Designing a nanobody against a homing endonuclease domain

The binder covers a patch of helices and neighbouring loops where aromatic and aliphatic side chains lie among charged ones. This surface belongs to a DOD-type homing endonuclease domain-containing protein from candidate-phyla bacteria, and the sequence shown may be just one domain of it.

Target sequence: MTKAYLLGLIHDATKRKTTYRIAQKNADFLKFVSVQMKLLGIKSWIYKEGKSRNVWILEFSRKFLDGTKIVNKQDKIDYLRGYFDAEGGIAKLPSVRFYLYYCQKNKQELVQLKSYLQHLGISCGVIHNPSWKRDPNFWRFYIATKSHANFARTIGSLHPDKWPLLRMKI

The binder is a 118-residue nanobody (VHH), starting from this sequence: QVQLVETGGGLVQPGGSLKLSCAASGSTSSIFAMGWYRQAPGKQRELVATMYSSGSTTSEDSVKGRFTISRDNAKNTVYLQMNSLKPEDTAVYYCNAYYPGSTPTDYWGQGTQVTVSS

Co-folded model of the target and the binder:
């Protein structure tokens, strides 16, 4: 895990005055992230939010990511991996094909992600809004089926709910 | 480096039971998760169950209530207890160990054949 991964991951974070808050149902992922952050010299803390037992929070100072840039090929890979763990998805239904996607409210961010993926040789579908009438600010693109194995091998996931499903494509 | 050795496959009748073992050796302290996958002839590889370093587990719906993943930390071994076996469970079963880092890295065992037939 790198700072470039964290830059991708914070797209799922709440931005407070001085901190980022990452909310997850799976405490195991946040515990893993916290250990990896300590190896990077980044202090963090984990707690349950309110009376709810279904939501865990990892919180850390925004200063640790100040000045972090996406520069080289490996930074782009790490950023795409973190972004996938934040805003990506895997759909597998009994009657539906296995598919991978990125989604975001901001279409321009998806344009950038798609550009990074294509430069890595990963083919993507067109950016679209599948629910325009319900949510005009919901954008998505799929990873092309022919690129699923390349995506799983090159980008992958550190998220416990996603990586086991990705390994089926290798 | 990590090496995975699977044992416990074989031929059983429908309704029977088997216990698969996956012994991990080498640099095992960095393992984030270990899992069982299966692949039947002409089918895609299928996730069966996962054991995380925390002790948390997940299972696919098709095997819930019949298959149980467990571990023995002293032996660096994970197990798959398979009960109420059906002909559709016939497959090669693979163990996987996952190392998250800057690049996703995993290790696979050789596979062990499970055949459910009368």
């Amino acid at each position: 895990m790198t700072k470039a991964y964290l830059l991708g991951l914070i797209h799922d974070a709440t931005k407070r005055k001085t901190t980022y808050r990452i909310a997850q149902k799976n405490a195991d992922f946040l515990k893993f992230v916290s250990v990896q952050m300590k190896l990077l010299g980044i202090k963090s803390w984990i707690y349950k939010e309110g009376k709810s037992r279904n939501v865990w929070i990892l919180e850390f100072s925004r200063k640790f990511l100040d000045g972090t840039k996406i520069v080289n090929k490996q930074d782009k890979i790490d950023y795409l991996r973190g972004y996938f763990d934040a805003e990506g998805g895997i759909a597998k239904l009994p009657s539906v094909r296995f598919y991978l996607y990125y989604c975001q409210k901001n279409k321009q961010e998806l344009v950038q992600l798609k550009s990074y993926l294509q430069h890595l040789g990963i083919s993507c579908g067109v950016i679209h809004n599948p629910s325009w009438k319900r949510d005009p600010n919901f954008w998505r693109f799929y990873i092309a089926t022919k690129s699923h194995a390349n995506f799983a091998r090159t980008i992958g996931s550190l998220h416990p709910d996603k990586w086991p499903l990705l390994r089926m494509k290798i | 480096q990590v090496q995975l050795v699977e044992t416990g496959g074989g031929l059983v009748q429908p309704g029977g039971s088997l216990k698969l073992s996956c012994a991990a050796s080498g640099s095992t302290s960095s393992i984030f998760a270990m899992g069982w996958y299966r692949q039947a002839p002409g089918k895609q590889r299928e996730l069966v169950a996962t054991m995380y370093s925390s002790g948390s587990t997940t299972s696919e719906d098709s095997v819930k209530g019949r298959f149980t993943i467990s571990r023995d930390n002293a032996k660096n071994t994970v197990y798959l207890q398979m009960n109420s076996l059906k002909p559709e469970d016939t497959a090669v079963y693979y163990c996987n160990a996952y190392y998250p880092g800057s690049t996703p890295t995993d290790y696979w065992g050789q596979g062990t054949q499970v055949t459910v037939s009368s």

Every structure and outcome here is computed, not measured. Residues are numbered sequentially along each chain, without an antibody numbering scheme. Each design is made from, and compared with, the best one so far, called the template.

1. Does Y to N at position 98 improve binding to the target? No, it makes predicted binding far worse. The binder's Y98, in CDR3, packs against the target's W163 and hydrogen-bonds to the backbone of target S157. With asparagine, the complex cannot be modelled reliably. Asparagine can form hydrogen bonds, but probably lacks the reach and broad ring needed here.

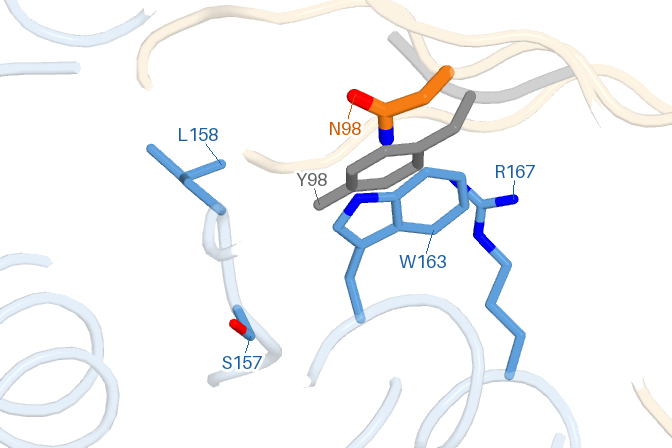
Y to N at position 98, with the old side chain in gray, the new one in orange and target residues S157, L158, W163 and R167 in blue. In every panel, a dashed line is a polar contact in that particular model; some don't hold up in repeat predictions, and the text doesn't count them.

2. Would S to D at position 56, Y to Q at 98 and P to D at 100 be a step backward for this binder? Yes, predicted binding worsens greatly. In the template, CDR2's S56 grazes the target's D28 and CDR3's P100 rests on the target's F32. The new design has no dependable placement. Aspartates seem ill suited to these acidic and nonpolar neighbours, though losing the ring at 98 could be enough alone.

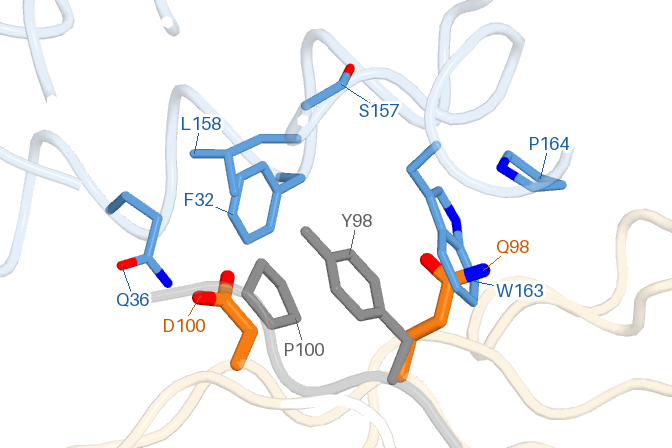
P to D at position 100 and Y to Q at 98, overlaid on the template's pose near target F32, S157 and W163.

3. What happens to binding if we go with Y to F at position 52, Y to I at 98 and T to S at 103? It is predicted to get much weaker, and the binding geometry becomes uncertain. The binder's Y52, in CDR2, lies against target P160 and hydrogen-bonds to its backbone, which phenylalanine's side chain cannot do. Binder T103 only brushes target R81. With Y98 also replaced, no single substitution can be blamed.

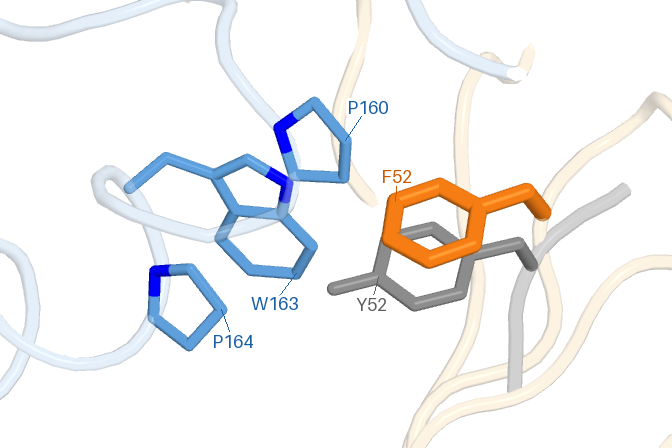
Y to F at position 52, beside target P160, W163 and P164.

4. Does Y to V at position 98 improve binding? No, the prediction is far worse, with no trustworthy arrangement of the two chains. Valine is hydrophobic but short, and has no hydroxyl to offer the backbone of target S157. Nonpolar character alone appears insufficient beside target W163.

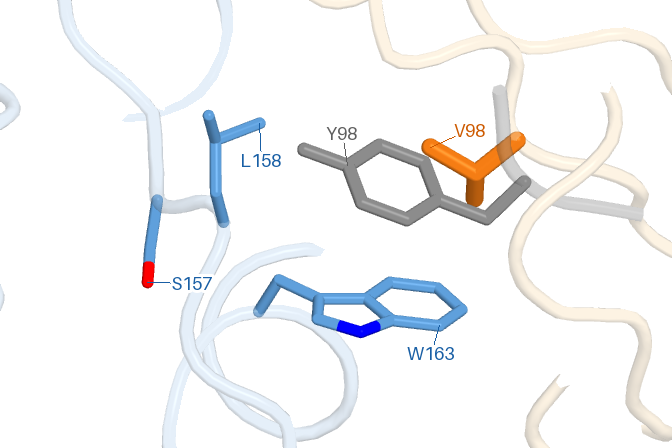
Y to V at position 98, near target S157, L158 and W163.

5. Would S to K at position 54, S to N at 102 and P to F at 104 be a step backward? Yes, predicted binding worsens. The binder's S54, in CDR2, hydrogen-bonds to target D28. In CDR3, S102 skims target M1 and R81, and P104 leans on R81. All the replacements are larger, so crowding is plausible, but the new complex is too uncertain to show it.

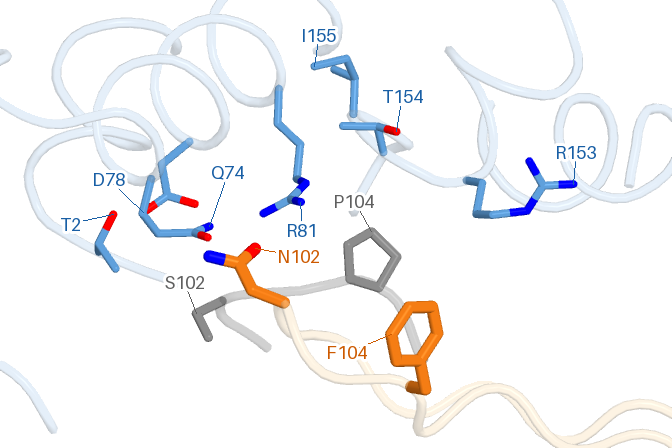
P to F at position 104 and S to N at 102, overlaid on the template's pose near target Q74, R81 and T154.

6. What happens if we go with S to Y at position 54? Binding is expected to get weaker. The serine that hydrogen-bonds to target D28 is gone, and no reliable pose emerges. Tyrosine also has a hydroxyl, but its bulk may not fit this part of CDR2.

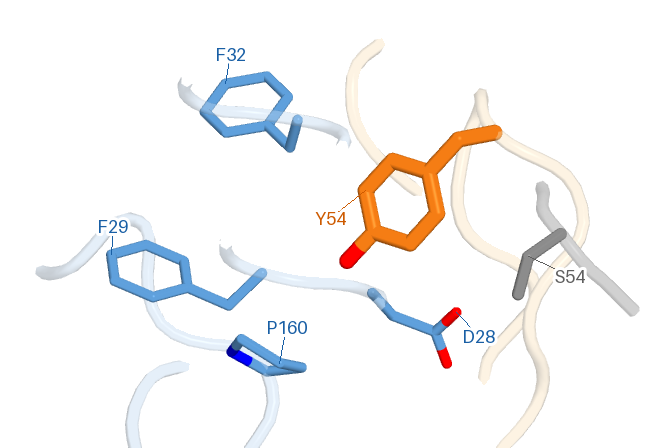
S to Y at position 54, near target D28, F29, F32 and P160.

7. Does P to T at position 104 improve binding? No, it makes predicted binding worse. Proline packs against target R81, whereas the threonine design cannot be placed with confidence. Proline's ring restricts the backbone, so removing it may loosen CDR3.

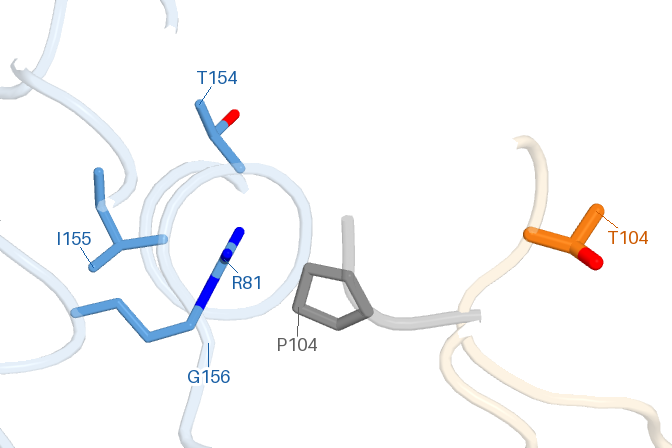
P to T at position 104, overlaid on the template's pose near target R81, T154 and I155.

8. Would P to V at position 104 be a step backward? Yes, modelled binding worsens, and the pose is again unsettled. Valine resembles proline in size and is nonpolar, so it could in principle lie against target R81. That neither it nor threonine serves suggests that proline's shape or rigidity matters.

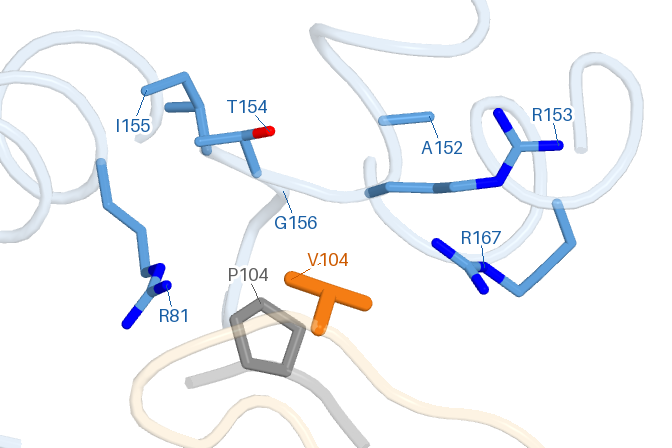
P to V at position 104, near target R81, R153 and T154.

9. What happens if we go with D to E at position 106? Predicted binding gets much weaker. The binder's D106, in CDR3, forms a salt bridge with target R167, and with glutamate no convincing complex appears. The charge is unchanged, so the extra methylene probably puts it in an unsuitable position.

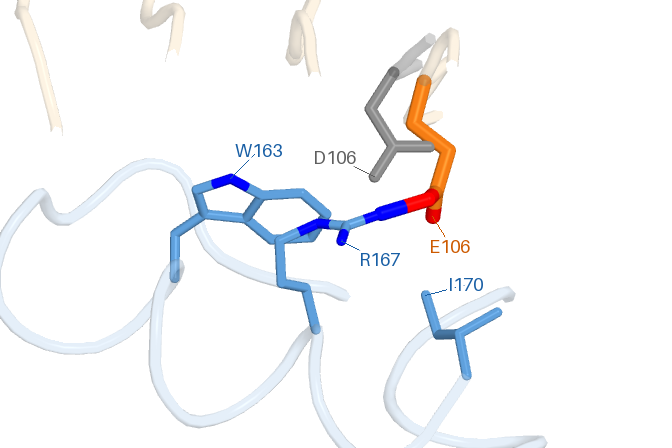
D to E at position 106, near target W163, R167 and I170.

10. Does F to I at position 32 improve binding? No, it is roughly neutral in the prediction. The binder's F32, in CDR1, packs on the target's own F32, while isoleucine meets target P160 instead. Binder Y37, Y52 and Y98 gain hydrogen bonds to target R167, D161 and the L158 backbone, respectively. Binder L47 loses target M168, and binder N96 loses target W163. These shifts may offset one another, and the template stays.

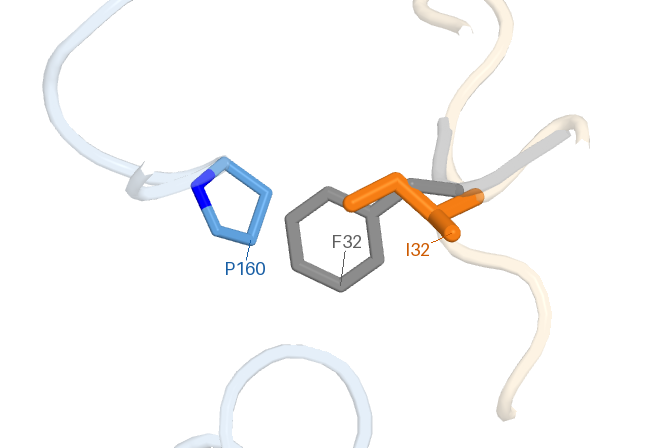
F to I at position 32 beside target P160, with the old binder overlaid on the new pose.

11. Would S to Y at position 102 be a step backward? No, the prediction is more like standing still. Serine hardly reaches target M1 and R81, while tyrosine packs on target T2, and binder N96 loses its contact with target W163. There seems to be room for a ring here but little reward, so it is not kept.

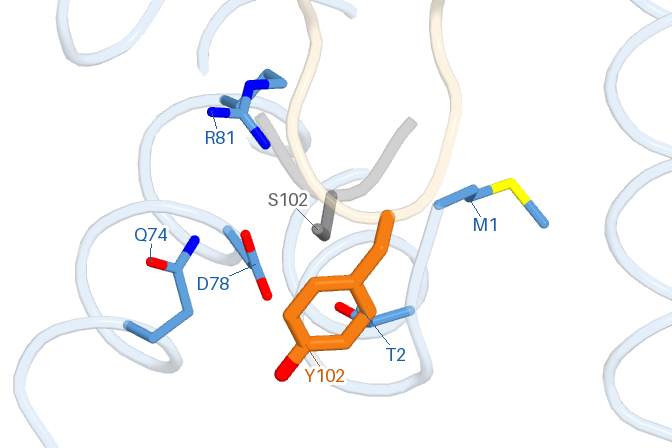
S to Y at position 102, near target M1, T2 and R81.

12. What happens if we go with Y to F at position 99? Nothing really; predicted binding is roughly unchanged. Neither side chain at this CDR3 position makes lasting contact with the target, which probably explains why the hydroxyl is dispensable. The template is still the starting design.

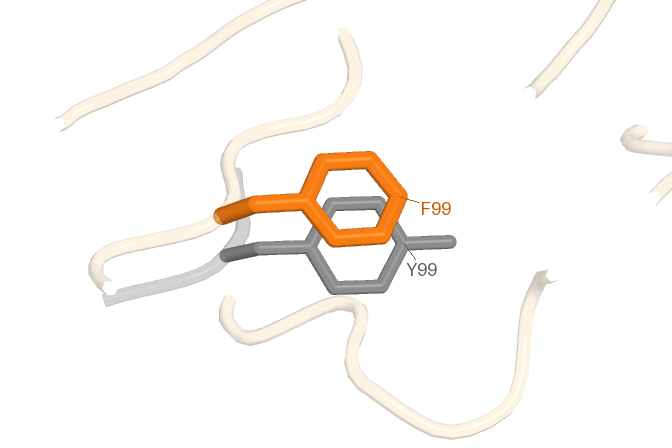
Y to F at position 99, with no target residue near enough to be drawn.

13. Do A to V at position 33, Y to I at 98 and D to R at 106 improve binding? No, they make predicted binding far worse, leaving no credible pose. Binder A33, in CDR1, lightly touches target W163, and valine adds bulk there. The design also removes the ring at 98 and puts a positive charge opposite target R167. Any of these could contribute.

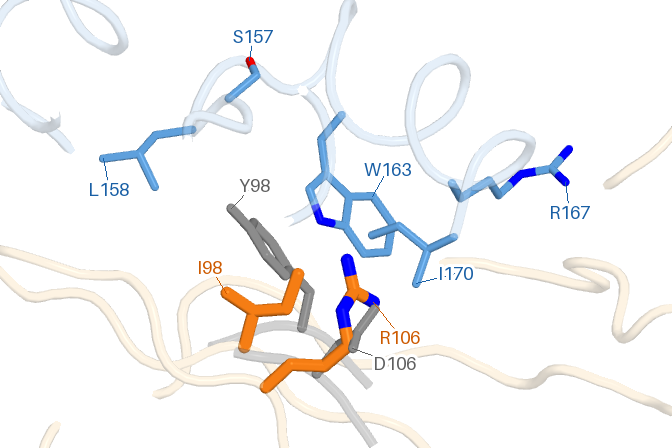
Y to I at position 98 and D to R at 106, near target S157, W163 and R167.

14. Would Y to D at position 98 be a step backward? Yes, computed binding worsens sharply, and the binder finds no well-defined position. A short, charged side chain seems a poor replacement for a tyrosine that both covers target W163 and donates a hydrogen bond to the backbone of target S157.

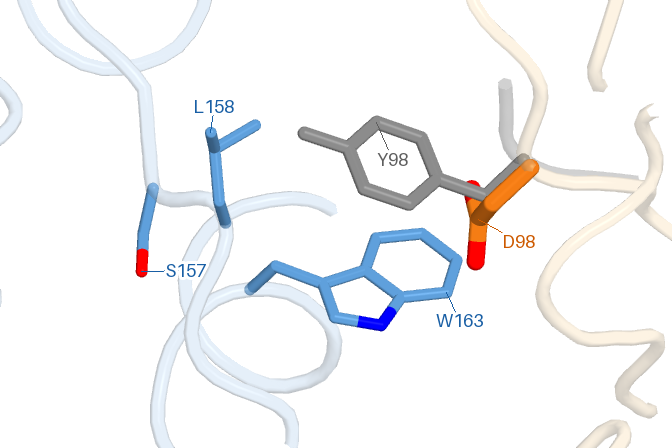
Y to D at position 98, overlaid on the template's pose near target S157, L158 and W163.

15. What happens if we go with S to P at position 54? Predicted binding improves, and this design becomes the template. Proline gives up the hydrogen bond to target D28 and makes no steady contact itself. Elsewhere, binder T50, Y52 and Y98 gain packing on target P164, W163 and R167, respectively, while binder N96 loses target W163 and binder P100 loses target F32. The hydrogen bond thus appears dispensable. Compact proline may shape CDR2 favorably in a way that bulky tyrosine does not.

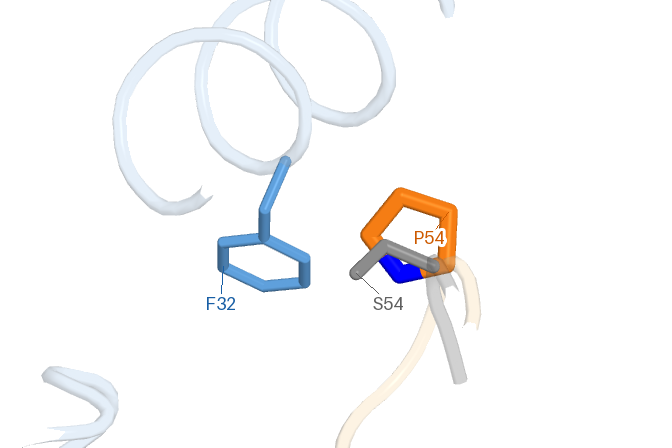
S to P at position 54 near target F32, with the old binder overlaid on the new pose.

16. Does D to N at position 106 improve binding? No, it makes predicted binding far worse. In the new template, binder D106 packs against target R167 and I170 and keeps its salt bridge with R167. Asparagine has nearly the same shape but no charge, and yields no dependable complex. Together with the glutamate result, this suggests that both charge and length matter.

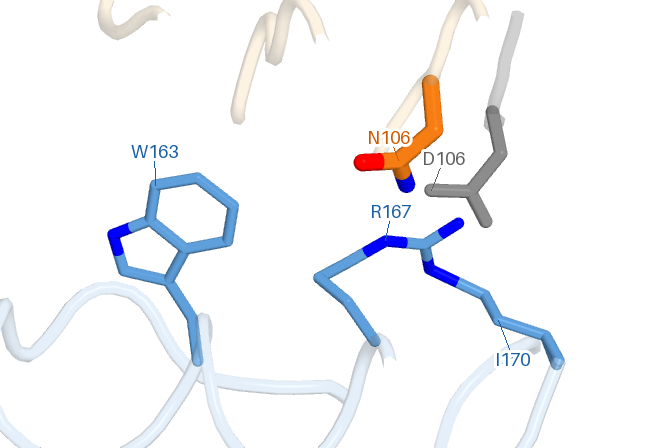
D to N at position 106, near target W163, R167 and I170.

17. Would F to Y at position 32, G to L at 101 and S to P at 102 be a step backward? No, they are a large predicted step forward, and all are carried into the template. Binder G101 only grazes target R81, but leucine packs against target M1, F32, Q36 and L158. Binder Y32 keeps phenylalanine's packing on target F32 and W163, though not on L158. Binder P102 loses serine's backbone hydrogen bond to target Q74 and just brushes R81, while framework W108 gains contact with target I170. Leucine filling a largely nonpolar patch is an attractive explanation, but none of these substitutions is tested alone.

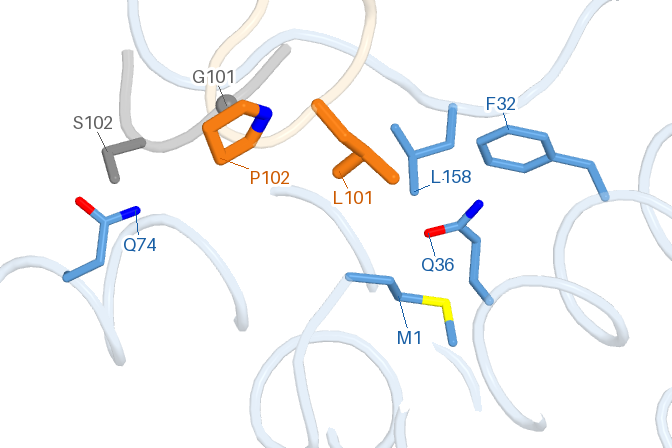
G to L at position 101 and S to P at 102, near target M1, F32, Q36, Q74 and L158.

18. What happens if we go with A to G at position 33? Binding is predicted to improve, and the substitution is kept. Alanine packs on target W163, which glycine scarcely touches. Next door, binder Y32 now packs on target L158 and hydrogen-bonds to its backbone. Binder L101 trades target Q36 for R81, while binder P104 loses target R81 and binder W108 loses target I170. Removing the methyl group may give Y32 the room or backbone freedom to settle.

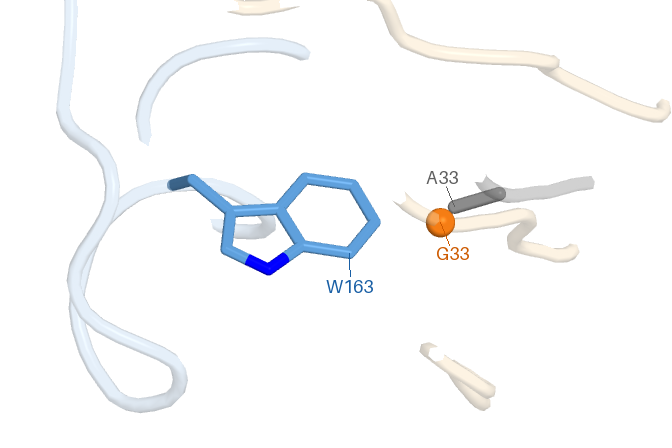
A to G at position 33, beside target W163.

This last design is the best overall, with a confidently modelled interface and far better predicted binding than the start. It carries Y32, G33, P54, L101 and P102.

Final sequence: QVQLVETGGGLVQPGGSLKLSCAASGSTSSIYGMGWYRQAPGKQRELVATMYSPGSTTSEDSVKGRFTISRDNAKNTVYLQMNSLKPEDTAVYYCNAYYPLPTPTDYWGQGTQVTVSS

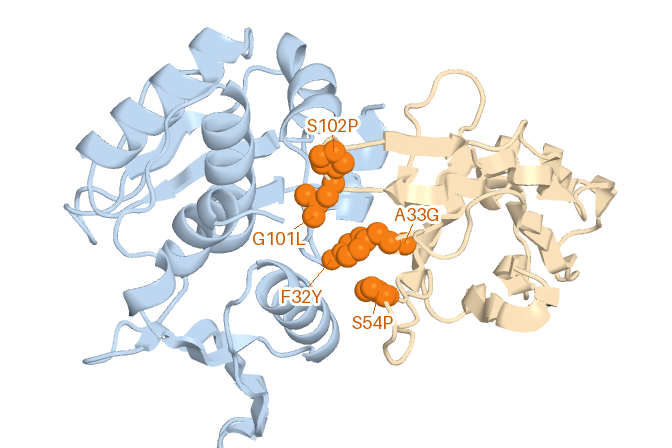
The whole final complex, with the target in pale blue, the binder in pale orange and side chains that differ from the start as orange spheres.

The predictions favor a binder that covers the target's stretch from S157 to M168 and pairs a short acid with R167. Binder position 98 wants tyrosine, lying on target W163 and bonding to the S157 backbone, and position 106 wants aspartate. Binder Y52 packs on target P160 and W163, though it is never changed alone. Framework Y37, L47 and W108 cover target P164, R167 and M168 between them, but no substitution tests them.

The predictions also favor proline at binder positions 54 and 104, and the combination of Y32, L101 and P102, whose tyrosine and leucine meet around target L158. With that combination in place, glycine is preferred at 33. They argue against smaller, nonaromatic residues at 98, a longer or uncharged residue at 106, tyrosine at 54, and threonine or valine at 104.